User: The target is an IPT/TIG domain-containing protein from Streptomyces.

Target sequence: MALAGAAGPVTLTVTTPGDTSTLQRAYFHVNTPVLIGVAPPSGPLSGGNTVTLTGVHLIEATAVRFGTTAATAFTVVSDTRITAVVPAGVAGPTGVTVTTAGGTSNAVSYLYLPAPSSRL

Starting minibinder: MSAEEMFEEMMREMERRFNSEAERLQFRNMREAYRILREQGDVSEEEILDLFKEVFAIQDFYREMMSQ

Here is the predicted structure of the unmutated complex.
């Protein structure tokens, strides 16, 4: 049974014979991710394009979201870089976040551009 | 020159060069991210600046490709 969506760091205390320091060290290794930006910062409504997310503490990311929509795919390149395939979306700004065991990052804006023509 | 001053100079230059809606929103997010990184203290000031330079380098590359 797993619960997601904790608001900030959670301190766990587990009492075992003679060793509570191990959990404190594990807690210090779980840092909340921070996003700095997305490049390019805009793209088509259809999605399918690839963007680079830059930040810190991104290793072992479990989710990348454009608003409430999961990225079509993503690859964790390093602790500071993720490449993601943008999902389809609606015109306008959308917040992009990354989730790890350390929580969910701040949002950075991605702008879905309207089609240059909607003629059929 | 301090790291904070270097960050502000970089941001002012970028804000002058780039004024699209996407870029204005991104610059606002970047200033907030800088504050978060400074408050956490987990990474050095030099590494913070290098990360912002990386984002701008990727954007410049993309913009040059689109303008050709």
């Amino acid at each position: 049974m797993a619960l997601a969506g904790a608001a900030g760091p959670v301190t766990l205390t587990v009492t075992t014979p003679g060793d509570t320091s191990t959990l404190q060290r594990a807690y210090f290794h779980v840092n909340t991710p921070v996003l700095i930006g997305v490049a390019p910062p805009s793209g088509p409504l259809s999605g399918g394009n690839t963007v680079t997310l830059t930040g810190v503490h991104l290793i072992e990311a479990t989710a990348v979201r454009f608003g409430t929509t999961a990225a079509t795919a993503f690859t964790v390149v390093s602790d500071t870089r993720i490449t993601a395939v943008v999902p389809a979306g609606v015109a306008g700004p959308t917040g992009v976040t990354v989730t790890t065991a350390g929580g969910t990052s701040n949002a950075v804006s991605y702008l879905y551009l309207p089609a240059p023509s909607s003629r059929l | 020159m301090s790291a904070e001053e270097m960050f502000e100079e970089m941001m002012r230059e970028m804000e002058r060069r780039f004024n699209s809606e996407a870029e204005r929103l991104q610059f606002r997010n970047m200033r907030e991210a800088y504050r978060i990184l400074r408050e956490q203290g987990d990474v050095s000031e030099e590494e913070i600046l290098d990360l912002f330079k990386e984002v701008f380098a990727i954007q410049d590359f993309y913009r040059e490709m689109m303008s050709q």

Every structure and outcome here is computed, with nothing measured in a lab. What do the binder edits E21R and I58V do?

Model: They are predicted to be tolerated, with no clear gain, so the starting sequence remains the working design. Binder position 21 rests against target Leu111 with either charge. The shorter Val58 keeps target Ala39 but no longer reaches Thr52.

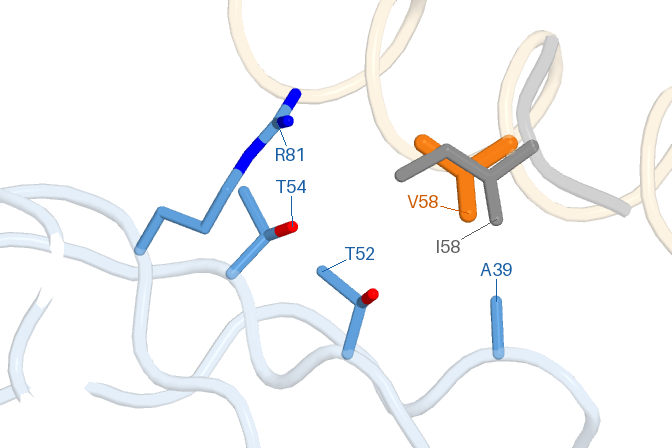
I58V, with the old side chain gray, the new one orange, and target Ala39, Thr52, Thr54 and Arg81 blue. Dashes in these pictures mark polar contacts in a single prediction; some don't hold up in repeat predictions, and the text doesn't count them.

User: What about A22Q, L37T and D42E?

Model: Computed binding goes down. Binder Leu37 covers a hydrophobic patch of target Val34, Ile36 and Val56, which the smaller, polar threonine only grazes. Gln22 loses target Pro41, and Glu42 touches target His57 without aspartate's hydrogen bond. Any of these losses could contribute.

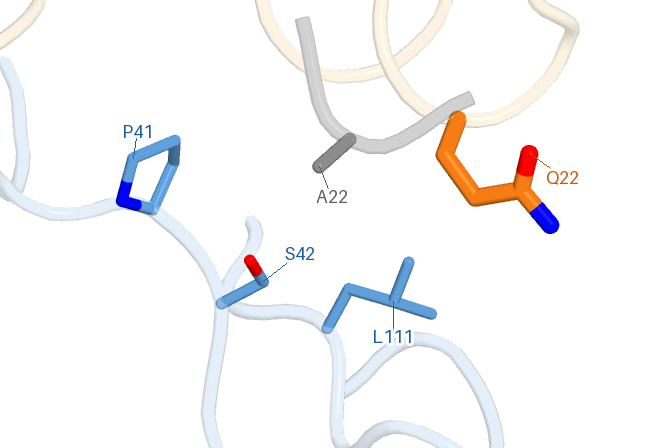
A22Q beside target Pro41, Ser42 and Leu111.

User: How does a candidate with S20R, L25E and Y62F fare?

Model: It is predicted to be severely damaging, and the binder shifts. Binder Leu25 lies against target Pro93 and Ser109, whereas the charged glutamate finds no lasting partner. Position 62 moves from target Pro40 to Ser109 and Leu111, while position 20 stays off the interface. Losing leucine's nonpolar contact may help unseat the second helix.

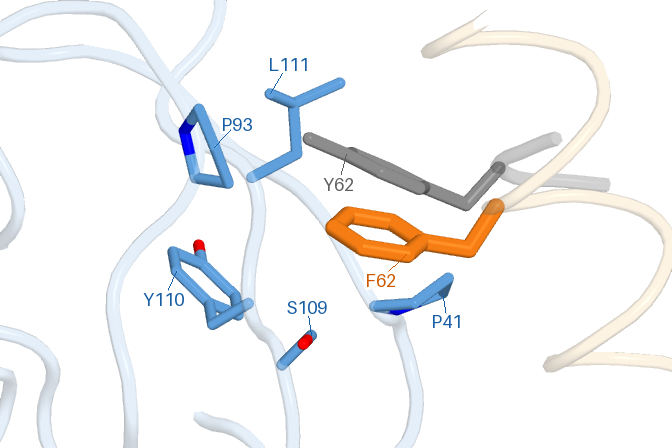
Y62F near target Ser109 and Leu111, with the old binder laid onto the new pose.

User: And N29V with I36A?

Model: The pair is predicted to be tolerated, though it is not kept. Binder Val29 still touches target Val108 but cannot form asparagine's hydrogen bonds to Ser109. Binder Ala36 gives up isoleucine's contacts with target Val34 and Asn106. These contacts may be dispensable, or valine's hydrophobic fit may compensate.

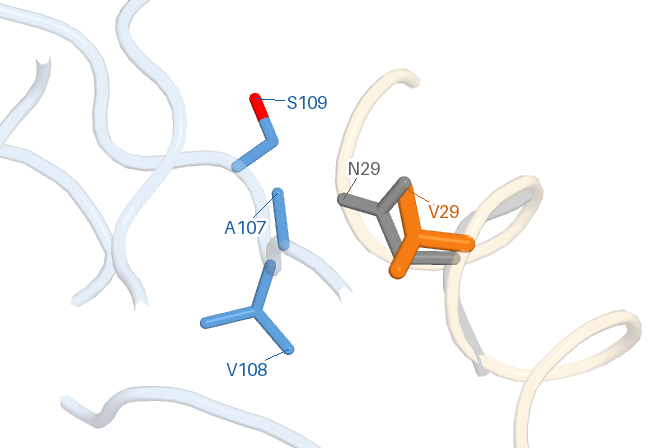
N29V beside target Ala107, Val108 and Ser109.

User: What happens with L37Y and Q59L?

Model: This candidate is computed to be unfavorable. Binder Leu59 settles against target Pro41, which glutamine only brushes, but Tyr37 loses leucine's hold on target Val34, Ile36 and Val56. That patch may suit a compact aliphatic side chain better than a long ring with a polar tip.

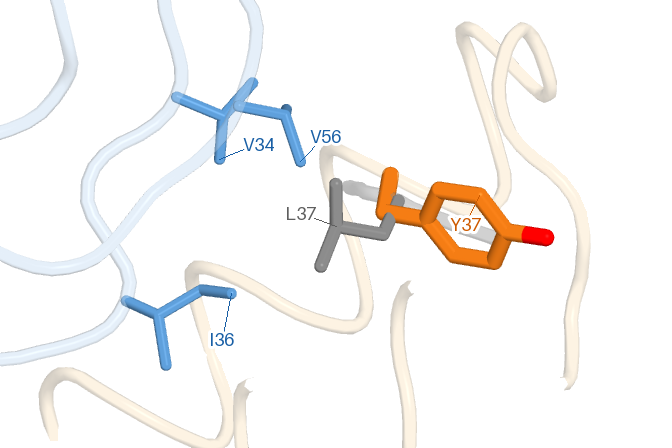
L37Y with target Val34, Ile36 and Val56.

User: What about Q40K, F52M and I58E?

Model: Computed binding goes up, and this becomes the working design. Where glutamine makes only glancing contact, binder Lys40 hydrogen-bonds to the backbone of target Thr32 and lies against Val34, a good use of its charged tip and nonpolar stem. Met52 keeps phenylalanine's contact with target Ile36. Glu58 retains target Ala39 and replaces simple packing on Thr52 with a hydrogen bond. No single edit can take the credit.

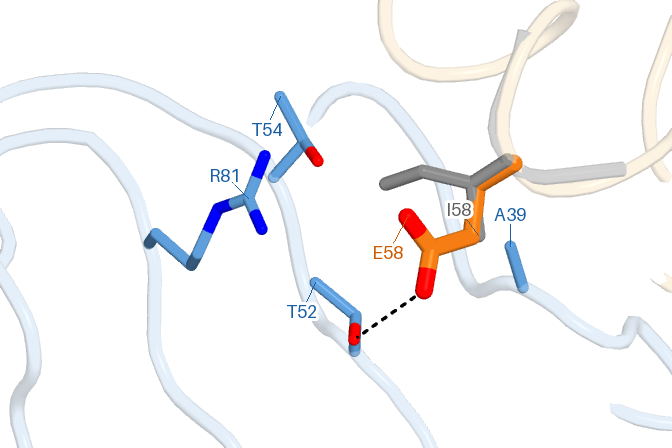
I58E among target Ala39, Thr52, Thr54 and Arg81.

User: How do Q26M, M30I and E58Y compare with that?

Model: They are predicted to be damaging. Binder Met26 keeps target Pro41 but lacks the amide that bonds to the backbone of target Val38. Tyr58 trades the target Ala39 contact and Thr52 hydrogen bond for packing on Thr52 and Arg81, plus a bond to Arg81. Position 30 only skims target Ile36 either way, so the other two edits are likelier causes.

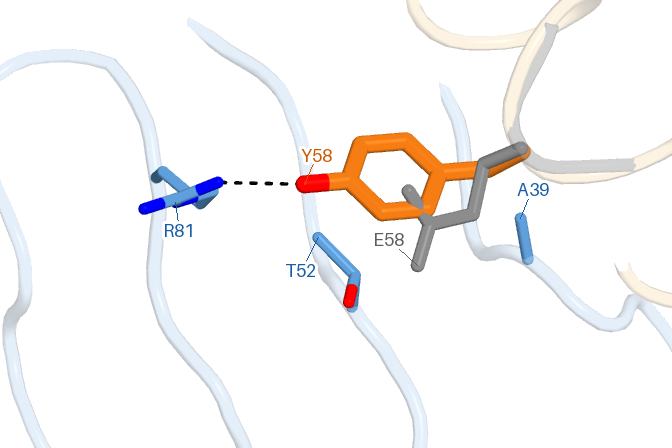
E58Y beside target Ala39, Thr52 and Arg81.

User: And N19T with F27I?

Model: These are predicted to be advantageous, and both join the working design. Neither position has a lasting target contact before or after. Elsewhere, binder Gln26 gains target Gly37 and binder Val55 gains target Ile36, while binder Gln59 loses target Pro41. The effect may be indirect, through how the helices settle.

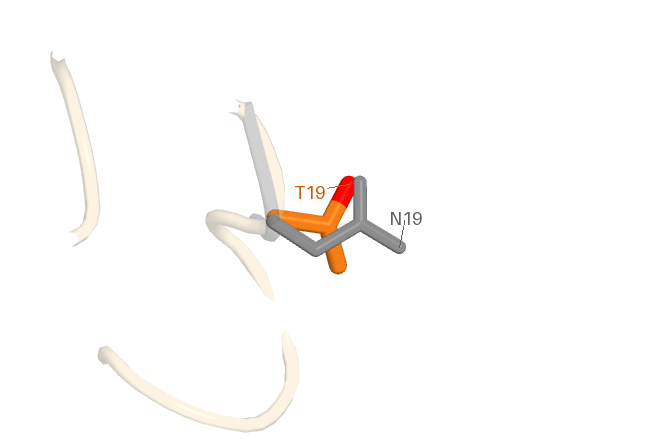
N19T, with no target residue close enough to draw.

User: What do E21P and M52I do?

Model: Computed binding goes down. Binder Pro21 mostly withdraws from target Leu111, and Ile52 from target Ile36, which binder Val55 also loses. Proline may disturb the second helix, and branched isoleucine may lack methionine's flexible reach.

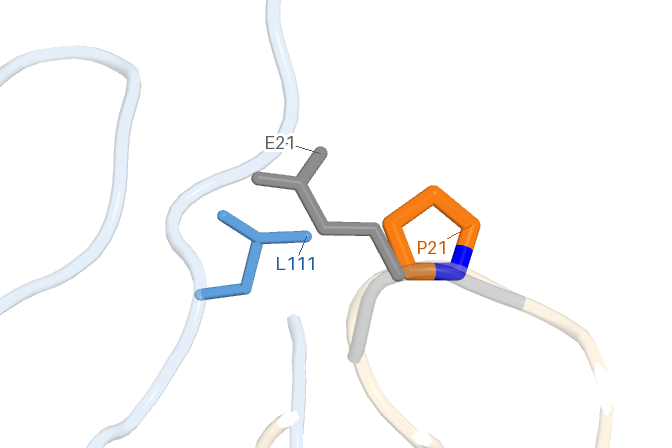
E21P beside target Leu111.

User: How about E21F, A33F and K40N?

Model: The candidate is computed to be strongly unfavorable. Binder Phe33 extends beyond alanine's partner, target Ile36, to Asn106 and Val108. It may crowd binder Asn29, which loses target Val108 and bonds to the side chain of Ser109 instead of its backbone. The shorter Asn40 loses the bond to target Thr32, while Phe21 keeps target Leu111.

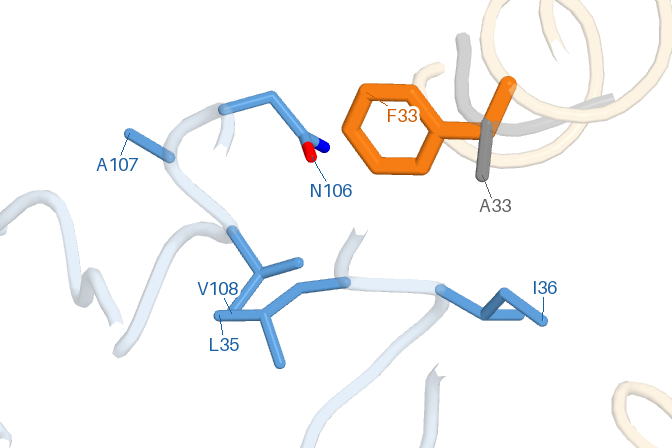
A33F among target Ile36, Asn106 and Val108.

User: What follows from L37Y, D42Q and L51F?

Model: Computed binding goes down sharply, and the pose changes. Binder Tyr37 leaves target Val34 and Ile36 for Val56. Phe51 keeps target Ile36 but also turns to Val56, giving up Thr54 and Thr80. Gln42 loses the hydrogen bond to target His57. Two added rings may be too bulky for this patch.

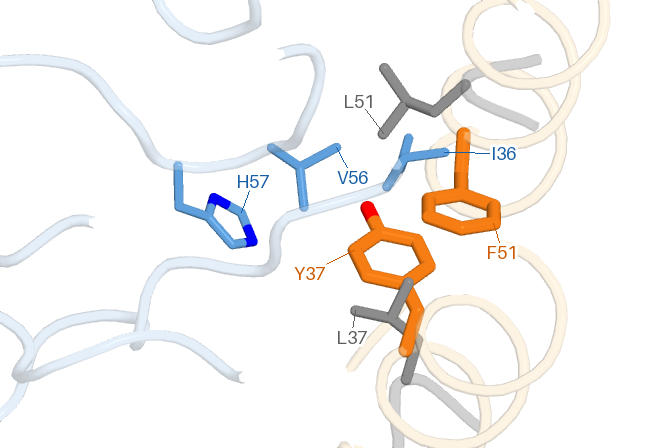
L51F and L37Y near target Ile36, Val56 and His57, with the old binder laid onto the new pose.

User: And E21L, Q26D and E58A?

Model: They are predicted to be highly damaging. Binder Asp26, shorter than glutamine and without its amide, loses the bond to the backbone of target Val38. In the working design Glu58 forms a salt bridge with target Arg81 and touches Ala39; alanine removes the bridge and most of that contact. Leu21 still meets target Leu111, so the lost polar links are the likelier explanation.

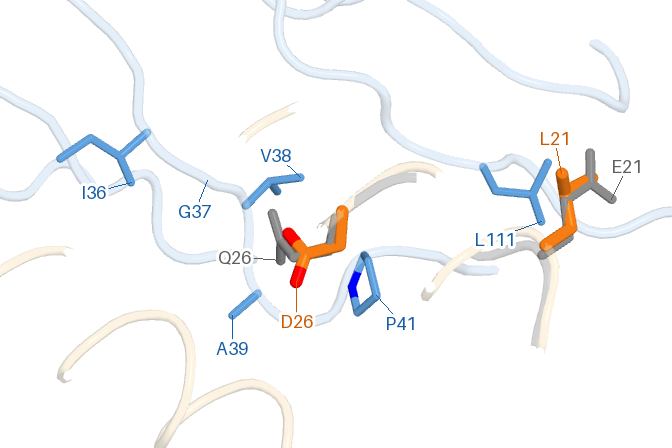
Q26D and E21L with target Gly37, Val38, Pro41 and Leu111.

User: What about K40Q, Q59N and Y62F?

Model: This candidate is computed to be very unfavorable. Returning binder position 40 to glutamine loses the bond to target Thr32 and loosens contact with Val34. Asn59 loses a faint touch on target Pro41. Phe62 no longer holds target Ala39 and Pro40, which hints that tyrosine's hydroxyl helps position the ring.

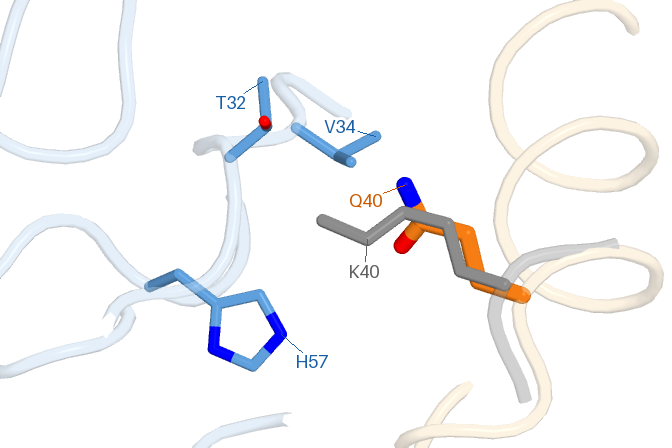
K40Q beside target Thr32, Val34 and His57.

User: How do Q26N, K40G and E54R fare?

Model: Computed binding goes down. Binder Asn26 preserves the bond to target Val38, but Gly40 loses both of lysine's contacts. Arg54 bonds to target Thr80, yet it replaces a salt bridge to target Arg81 with a nearby positive charge that probably repels it.

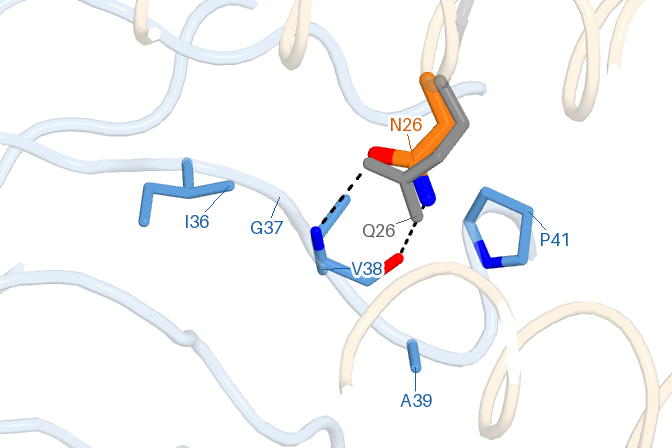
Q26N near target Gly37, Val38 and Pro41.

User: And Q26R with L37F?

Model: The pair is predicted to be severely damaging. Binder Arg26 lies against target Pro41 and loses glutamine's bond to Val38. Phe37 adds target Val56 to Val34 and Ile36, but binder Lys40 loses target Val34 and binder Asp42 loses its bond to target His57. The ring may gain contact at its neighbors' expense.

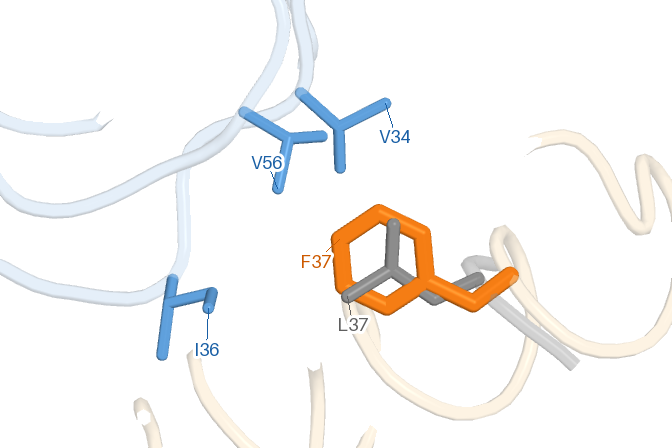
L37F with target Val34, Ile36 and Val56.

User: What do A3V, F56Y and R63H do?

Model: They are computed to be favorable, and all three enter the working design. None has a lasting target contact before or after, and binder Leu51 loses target Thr54. The contacts do not explain the gain.

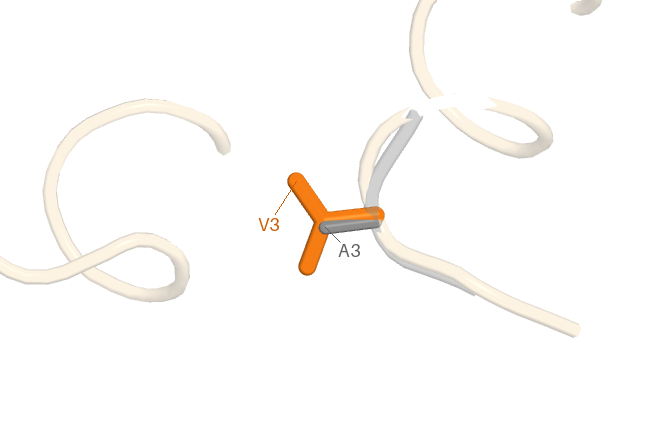
A3V, with no target residue near enough to show.

User: How about A33K, L37F and D42Y?

Model: Computed binding goes down steeply. The binder cannot be placed reliably, so its new contacts are unknown. In the working design, Ala33 and Leu37 sit on target Ile36, and Asp42 bonds to target His57. Adding a charge and two rings there plausibly spoils the fit.

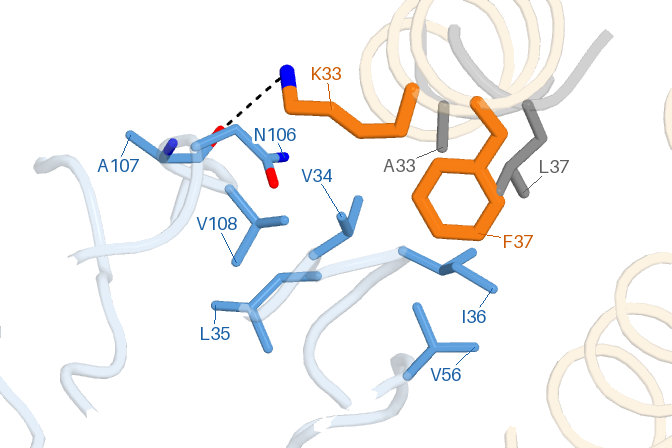
L37F and A33K with target Val34, Ile36, Val56 and Val108.

User: And E21Q, M52F and V55S?

Model: This candidate is computed to be strongly unfavorable. Binder Gln21 keeps target Leu111, and Phe52 keeps target Ile36. Ser55 also touches target Ile36 but loses Thr54, while binder Leu37 and Leu51 both come off that isoleucine. A rigid ring beside a small polar residue may disrupt this hydrophobic cluster.

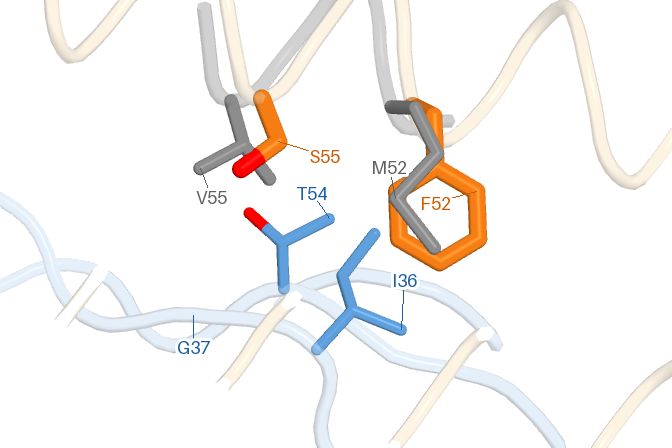
V55S and M52F near target Ile36, Gly37 and Thr54.

User: Which design comes out best overall, and what does this target want from a binder?

Model: The best carries A3V, N19T, F27I, Q40K, F52M, F56Y, I58E and R63H. Its predicted binding is far better than the starting design's, and its interface is modelled with confidence.

Final sequence: MSVEEMFEEMMREMERRFTSEAERLQIRNMREAYRILREKGDVSEEEILDLMKEVYAEQDFYHEMMSQ

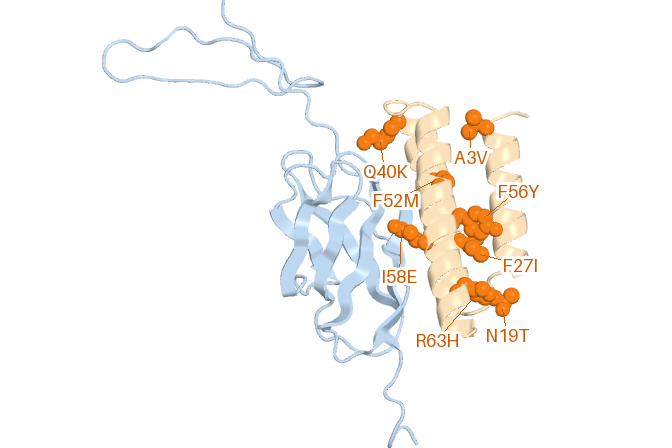
The final complex, with the target pale blue, the binder pale orange and side chains that differ from the start as orange spheres.

The predictions favor a hydrophobic cluster around target Ile36, made of a small Ala33, aliphatic Leu37, Leu51 and Val55, and a flexible Met52 on the binder. Further along, they favor binder Ala22 and Leu25 against target Leu111, and binder Tyr62 against target Ala39 and Pro40.

Around that packing, they favor polar side chains with the right reach: binder Gln26 to the backbone of target Val38, Lys40 to the backbone of target Thr32, and Asp42 to target His57. Acidic residues at binder positions 54 and 58 complement target Arg81.

Candidates fare worse in the predictions when they put bulk at binder position 33, rings or threonine at 37, serine at 55 or a positive charge at 54, or when they break those polar links. Because the edits come in groups, each single-position preference is an inference.